Student: The target is the swarming motility regulation protein RssB from Pseudomonadota, possibly just one domain of it: MASYWWTRRRASVALSQSEYRTLLALMQRRGRTVSREQLEHDVYGASVALESNTVAVYVHQLRRKLGDDLIETVHGYGYRIGQEGA

The starting binder is a nanobody, numbered sequentially along its chain: QVQLVESGGGLVQAGGSLRLSCGASGTTFSILLMGWYRQASGKQRELVASITDYGGTRYADSVKGRFTISRDNAKNTVYLQMNSLKPEDTAVYYCKALYLKPNVVEIYWGQGTQVTVSS

This is the structural model for those sequences.
């Protein structure tokens, strides 16, 4: 958790490109579960076969930076922003 | 300029209810998430409830079934209905909002509103 974001009334929190692309992929599919494979394609594109790092790392970093309340893990399926079925 | 203004705090007896409001002034554009955190004296700030712009909600286990978060997108305002209040709910309650910009998330906090629950 980035400690300084909660001690200020306003903060700008920088995201790496992979973190940003991960967040965008989830945002574009608000309310729907996005599979790990779909996230990998959104983040790495054509380089997905060369990257062994899971998008779980980027989800972890996003949770550390933004709080635990934005991204949900849908166990066995993937990740989601928002409530399913809405 | 975005500012968050909380209201609705106060003193209430155990078992009572309060409704908190948080308005985001000066903008109607994409707030990813609004929510409520609380901080009791001597403790870390903790999530109480949050709601996304799509209406997805999340609650701390300690408040499930008693608190309800809702959002009025036209007013850019989030509400926390707090029922069956307990002395353990005593804290300063802070509103939070997240905006997404290219490669940056902006995080806004309100100044806080005190909730005190007497036995």
């Amino acid at each position: 958790m980035a400690s300084y974001w909660w001690t200020r009334r306003r903060a700008s929190v920088a995201l790496s490109q992979s973190e940003y692309r991960t967040l965008l992929a989830l945002m574009q599919r608000r309310g729907r579960t996005v599979s790990r494979e779909q996230l990998e394609h959104d983040v790495y594109g054509a380089s997905v076969a060369l990257e062994s790092n899971t998008v779980a790392v980027y989800v972890h970093q996003l949770r550390r930076k933004l709080g635990d309340d934005l991204i949900e893990t849908v166990h066995g399926y993937g990740y989601r922003i928002g409530q399913e079925g809405a | 300029q975005v500012q968050l203004v909380e209201s609705g705090g106060g003193l209430v007896q155990a078992g009572g209810s309060l409704r908190l409001s948080c308005g985001a002034s000066g903008t109607t554009f994409s707030i990813l998430l609004m929510g409520w955190y609380r901080q009791a004296s001597g403790k870390q700030r903790e999530l109480v409830a949050s709601i996304t712009d799509y209406g997805g909600t999340r609650y701390a286990d300690s408040v499930k079934g008693r608190f309800t978060i809702s959002r009025d997108n036209a007013k850019n305002t989030v509400y926390l209905q707090m029922n069956s209040l307990k002395p353990e709910d005593t804290a300063v309650y802070y509103c939070k909002a997240l905006y997404l910009k290219p490669n940056v998330v902006e995080i806004y906090w309100g100044q806080g509103t005190q909730v005190t629950v007497s036995s």

Tutor: Every structure and effect on binding here comes from computational prediction, not measurement.

Student: Will V105P, in the binder's CDR3, let it engage the target more strongly?

Tutor: No, less strongly, the prediction says. V105 makes a backbone hydrogen bond with target V13 and packs against target L15 and L66. With proline, no reliable pose emerges. Proline lacks a backbone NH, so it probably disrupts this pairing with the target's strand.

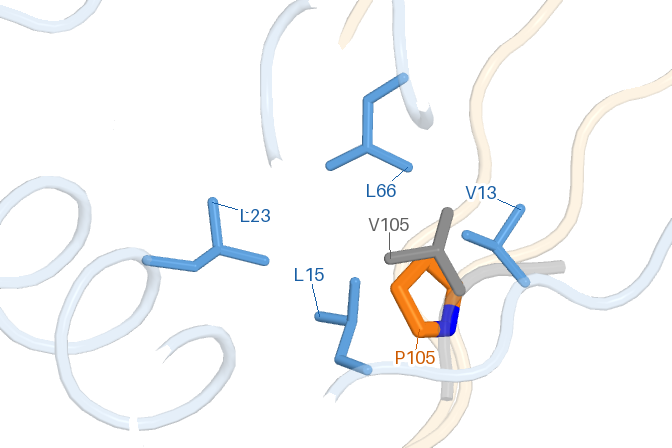
V105P beside target V13, L15, L23 and L66, with the old side chain gray, the new one orange and target residues blue. In every panel, a dashed line is a polar contact in that particular model; the text follows the consensus of the predictions, so the two can differ.

Student: Would N103G, in the same loop, be worth keeping?

Tutor: Not especially; predicted binding barely changes. N103 hydrogen-bonds to target Q17 and rests against target Y20. Glycine gives up both but keeps the backbone bond to target L15, suggesting that the backbone matters more here. The baseline keeps N103.

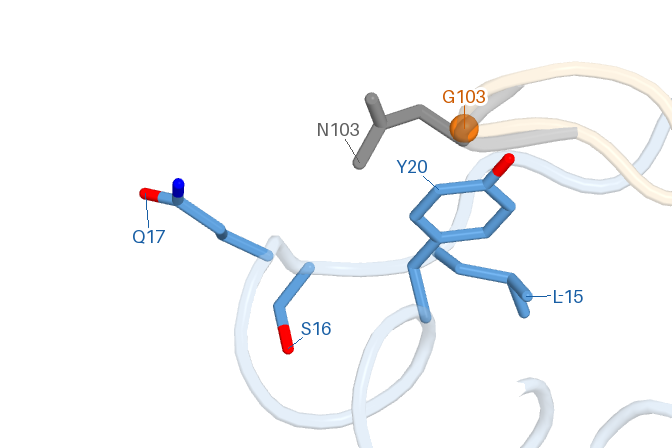
N103G with target L15, S16, Q17 and Y20.

Student: I'm worried Y108N in CDR3 might wreck binding. Should I be?

Tutor: No, it seems to leave predicted binding alone. Y108 lies against target R10, while asparagine only grazes target R9 and R10. Binder D53 also stops packing on target R30, and binder N103 loses its bond to target Q17. These contacts look dispensable, but nothing is gained, so Y108 stays.

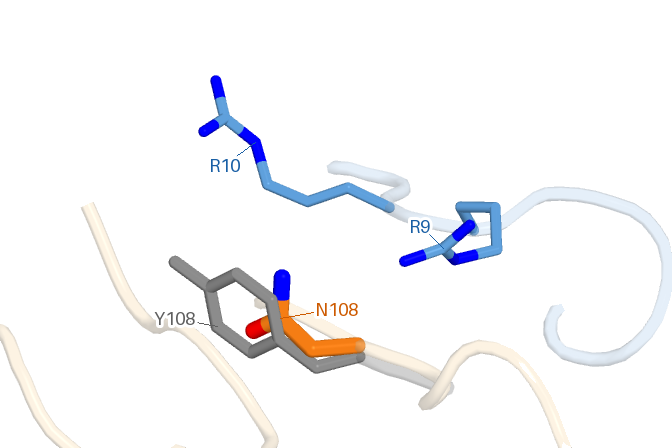
Y108N with target R9 and R10.

Student: Will L33G in CDR1 plus L100F in CDR3 give a stronger grip?

Tutor: No, a far weaker one is predicted. L33 packs against target D69 and L70, and L100 against target Y20, L23 and M27. The variant has no dependable placement. Glycine may leave a gap, or phenylalanine may crowd the target's helix; the pair doesn't separate these possibilities.

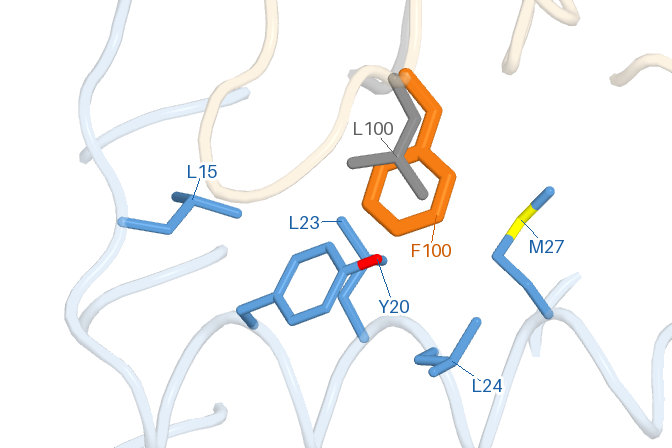
L100F with target L15, Y20, L23, L24 and M27.

Student: If L98T and I107R were adopted in CDR3, would they be worth keeping?

Tutor: No, predicted binding declines steeply. L98 lightly brushes target L66 and L70, while I107 pairs its backbone with target A11 and packs against target V13. Afterward, the binder's position is uncertain. Both changes put polar groups near greasy surface, so either could be responsible.

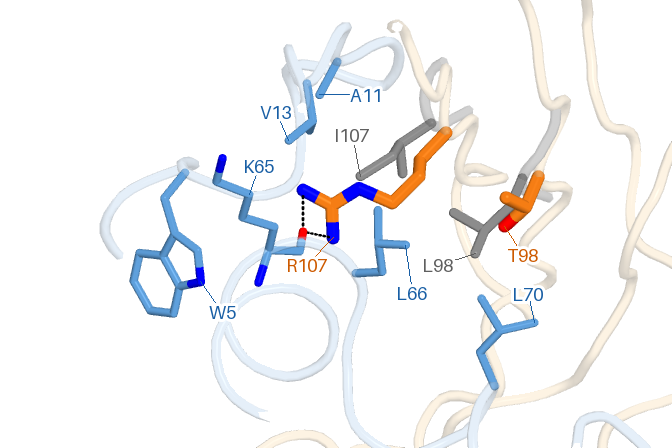
L98T and I107R with target A11, V13, L66 and L70.

Student: Should I worry about Y54W in CDR2 together with P102L in CDR3?

Tutor: Yes, binding is predicted to worsen greatly. Y54 sits against target R30, G31 and A86, and P102 just reaches target Y20. No trustworthy complex results. Tryptophan might be too bulky, or losing proline might loosen the loop.

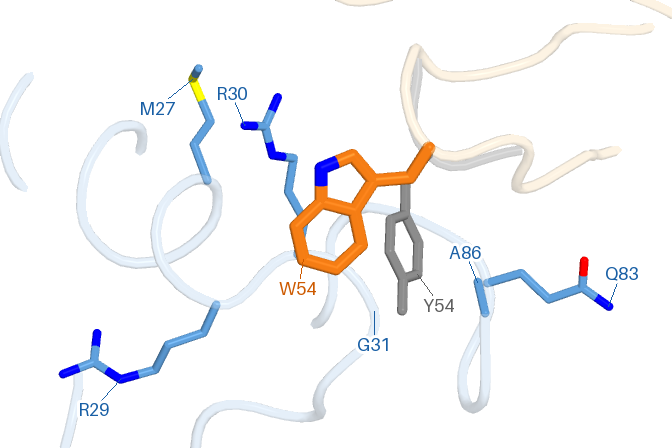
Y54W with target M27, R30, G31 and A86.

Student: Will K96N, at the base of CDR3, make the binder hold more tightly?

Tutor: No, less tightly, by prediction. K96 forms a salt bridge with target D69 and a hydrogen bond to the backbone of target L66. Asparagine leaves the pose unresolved. Being shorter and neutral, it probably cannot replace those links.

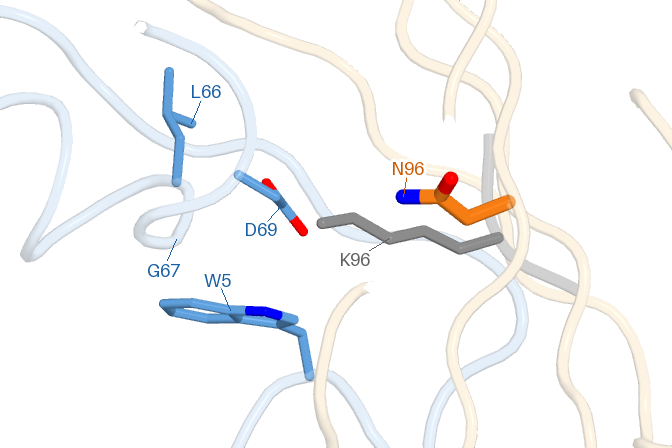
K96N with target L66, G67 and D69.

Student: Would P102T alone be worth adopting?

Tutor: No, modelled binding declines, and the docking becomes uncertain. Proline's faint contact with target Y20 hardly explains that. Both variants lacking this proline fare poorly, so its rigid ring may help shape CDR3.

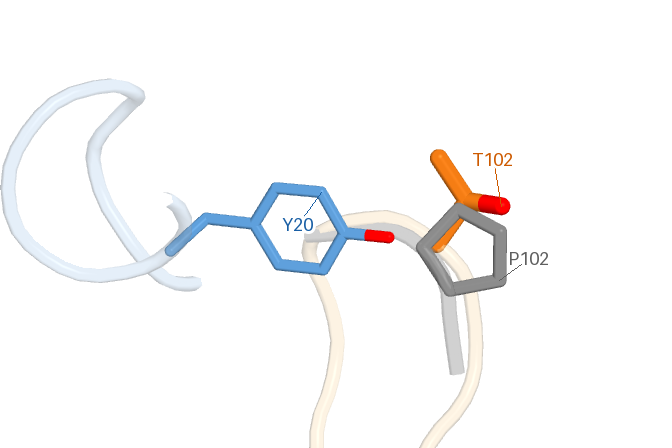
P102T with target Y20.

Student: Could L98H with L100Y wreck binding?

Tutor: Yes, a large loss is predicted. These CDR3 leucines face a largely hydrophobic patch, L98 near target L66 and L70, and L100 on target Y20, L23 and M27. With the two rings, no convincing arrangement appears. Both variants with an aromatic at binder position 100 do badly, though each carries another change.

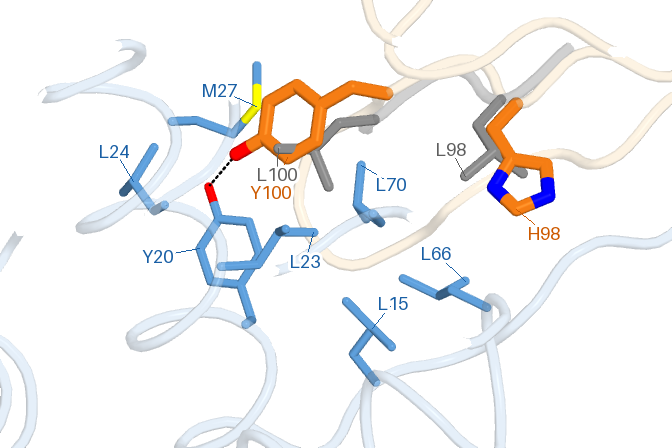
L98H and L100Y with target Y20, L23, M27, L66 and L70.

Student: Will V105L engage the target more strongly?

Tutor: No, much less strongly in the prediction. Valine fits against target L15 and L66 while pairing with target V13, but leucine gives no settled pose. Leucine retains the backbone NH that proline lacks, so shape seems to matter too. Valine is compact and favors a strand conformation.

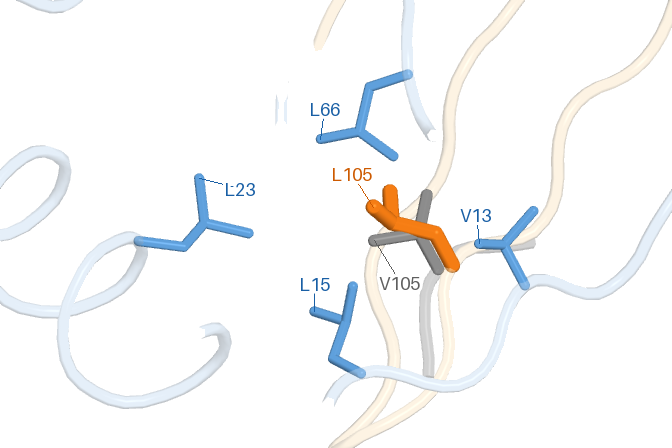
V105L with target V13, L15, L23 and L66.

Student: Would V104W and V105F together be worth keeping?

Tutor: No, computed binding falls sharply. V104 rests on target S12, and V105 on target L15 and L66. The variant cannot be placed reliably. Crowding at binder position 105 would fit the leucine result, but tryptophan's share is unknown.

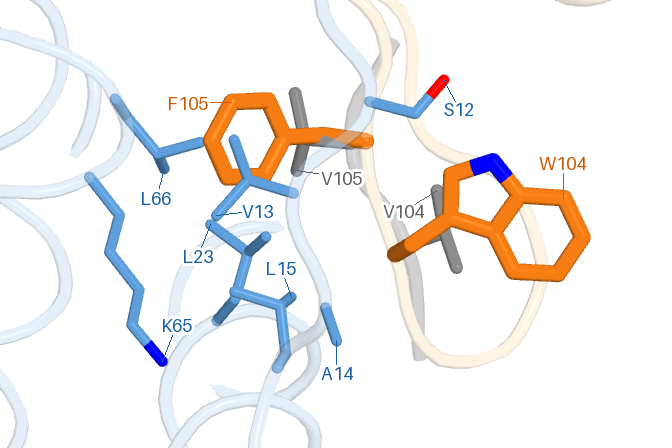
V104W and V105F with target S12, V13, L15 and L66.

Student: Is there reason to worry about L32V in CDR1 with L98I?

Tutor: Yes, binding is expected to worsen. L32 packs against target M27, and L98 skims target L66 and L70. The new pose is doubtful. Both replacements remain hydrophobic, so reach or branching may be the issue, at either position. The baseline is still the starting design.

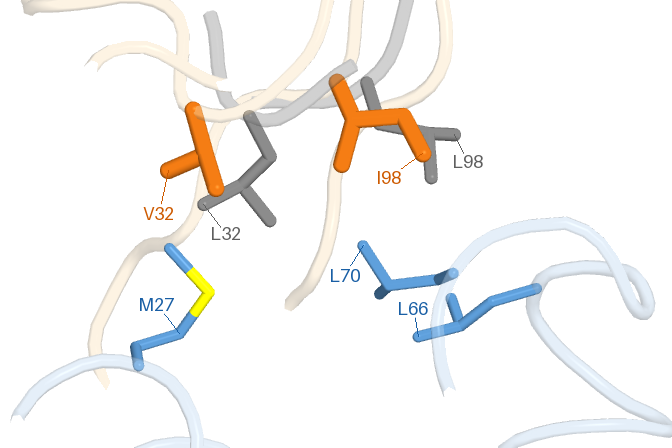
L32V and L98I with target M27, L66 and L70.

Student: Will L33Q with Y54F strengthen the hold?

Tutor: Yes, a stronger hold is predicted, and both enter the baseline. L33 only packs on target D69 and L70. Glutamine keeps the L70 contact and hydrogen-bonds to D69's side chain and backbone, while binder S50 gains a bond to D69 too. The ring at binder position 54 stays on target R30 but trades target G31 and A86 for I81 and G82. Hydrogen-bond donors plausibly suit that aspartate, though neither change is tested alone.

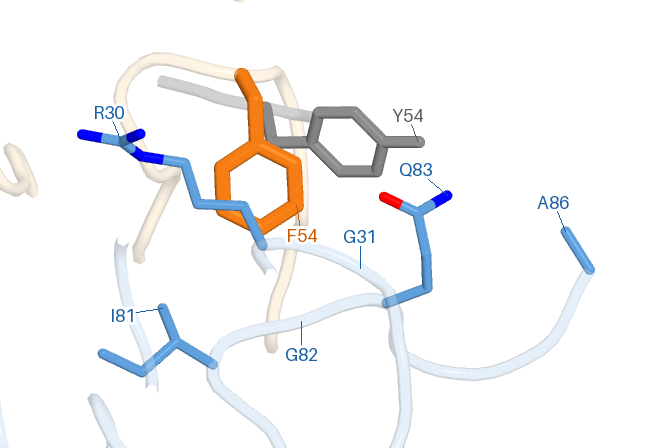
Y54F with target R30, G31, I81, G82 and A86.

Student: If E106R were adopted in CDR3, would it be worth keeping?

Tutor: No, predicted binding drops heavily. E106 forms a salt bridge with target R10 and touches target S12. Arginine yields no credible pose, probably because it replaces attraction to R10 with repulsion.

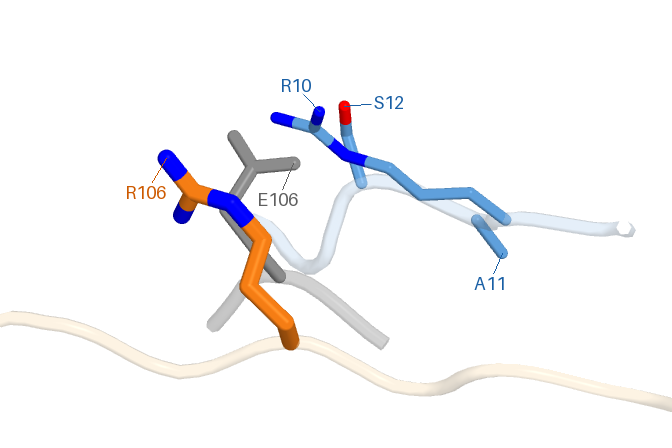
E106R with target R10, A11 and S12.

Student: I'm worried G56S in CDR2 might spoil binding. Should I be?

Tutor: No, predicted binding stays about level. Glycine scarcely meets target G82 and Q83, whereas serine packs on G82 and bonds to Q83's backbone. Binder I107 gains contact with target L66, but binder Q33 loses its bond to the side chain of target D69. These shifts may cancel, and G56 stays.

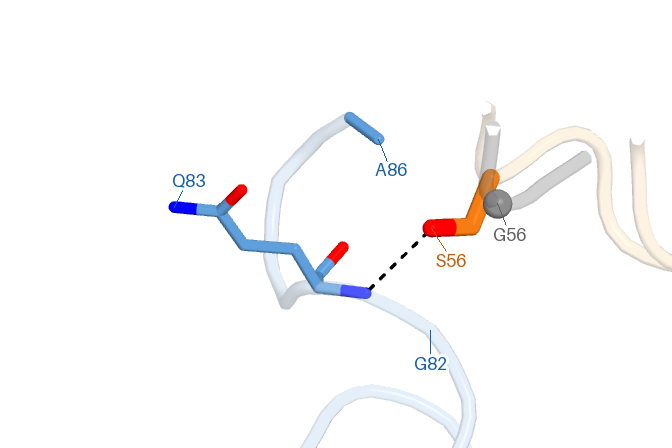
G56S with target G82, Q83 and A86.

Student: Will G55Q, next door, help the binder engage more strongly?

Tutor: No, about as strongly, according to the prediction. Neither glycine nor glutamine makes a lasting target contact, which likely explains the indifference. The baseline is unchanged.

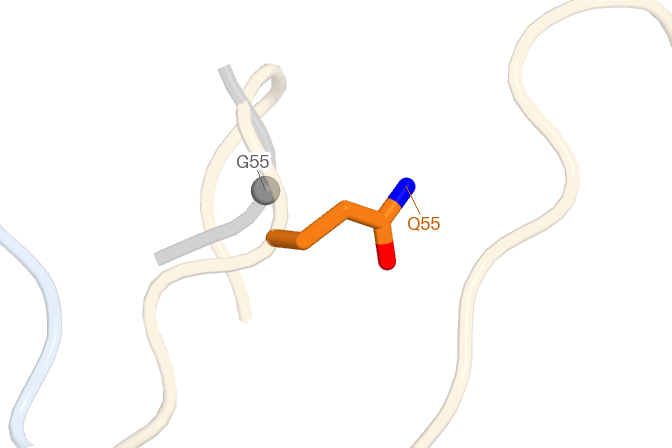
G55Q, with no target residue close enough to be drawn.

Student: Would L32I with E106D be worth adopting?

Tutor: Yes, predicted binding improves, and both are carried forward. In this baseline, L32 touches target M27 and L70; isoleucine keeps only M27. Aspartate preserves the salt bridge with target R10 and hydrogen-bonds to target S12, where glutamate now merely packs. The shorter acid may fit better, but the credit belongs to the pair.

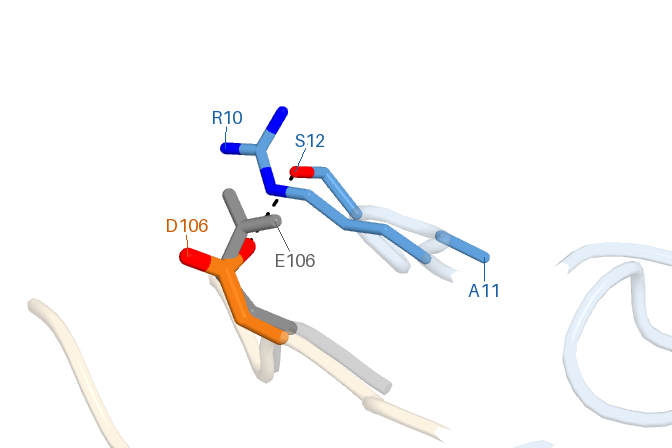
E106D with target R10, A11 and S12.

Student: Should I fear that D53S in CDR2 will wreck binding?

Tutor: No, it should enhance it, the prediction says, and it joins the baseline. D53 packs against target R30 and forms a salt bridge with it, while serine only brushes target M27. However, binder T52 now packs on target I81 and G82 and bonds to G82's backbone. A smaller, neutral residue may let the loop settle closer, outweighing the lost bridge.

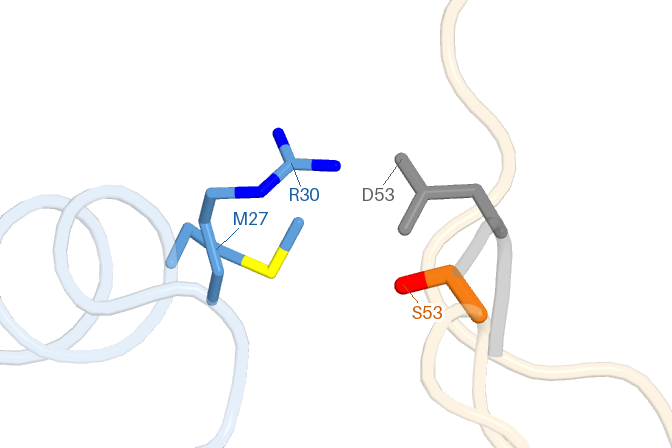
D53S with target M27 and R30.

Student: Will R58Y, also in CDR2, let the binder engage more strongly?

Tutor: Yes, stronger binding is predicted, so it is kept. R58 bonds to the backbone of target D68 and packs on target D69; tyrosine retains only the packing. Binder Q33 and T52 also lose their bonds to the backbones of target D69 and G82, respectively. The contacts don't explain this gain.

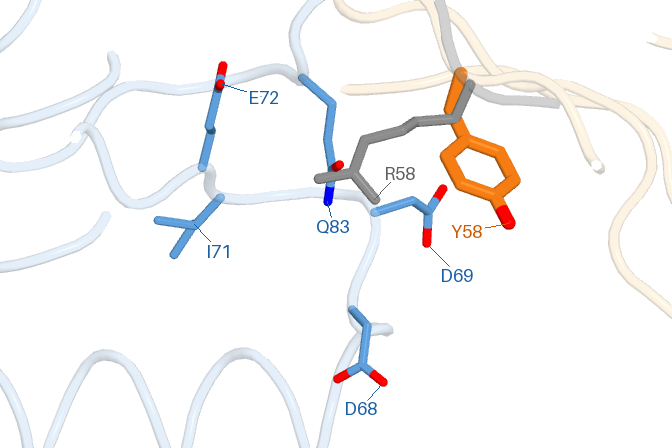
R58Y with target D68, D69, I71, E72 and Q83.

Student: Which design comes out best overall?

Tutor: The one carrying L32I, L33Q, D53S, Y54F, R58Y and E106D. Its predicted binding is far better than the start's, and its interface is modelled with confidence. Its sequence is: QVQLVESGGGLVQAGGSLRLSCGASGTTFSIIQMGWYRQASGKQRELVASITSFGGTYYADSVKGRFTISRDNAKNTVYLQMNSLKPEDTAVYYCKALYLKPNVVDIYWGQGTQVTVSS

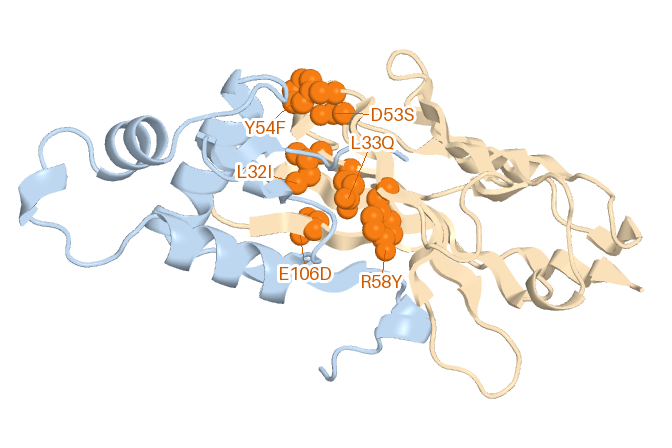
The final complex, with the target pale blue, the binder pale orange and side chains that differ from the start as orange spheres.

Student: So what does this target want from a binder?

Tutor: The predictions favor a CDR3 that runs along the target's strand, with binder N103, V105, I107 and framework W109 making backbone bonds to target L15, V13, A11 and R9. Binder position 105 does best as valine, and 106 wants an acid facing target R10. Keeping binder P102 and K96 is also favored, although lysine's starting contacts are not evident in the final model.

Hydrophobic binder residues I32, L98, L100 and I107 cover target M27, L66, Y20 and V13, though their support comes only from paired changes. Around target D69, the favored design offers hydrogen bonds from binder Q33 and S50 and packing from Y58. In CDR2, a small, neutral S53 accompanies T52 on target I81 and G82, and F54 on target M27, R30 and G31.

The predictions argue against proline or larger side chains at binder position 105, arginine at 106 and, less certainly, aromatics at 100. Binder positions 55, 56, 103 and 108 tolerate the changes tried. Extra contacts alone are a poor guide, since a design can give up a salt bridge or hydrogen bonds and still be predicted to bind better.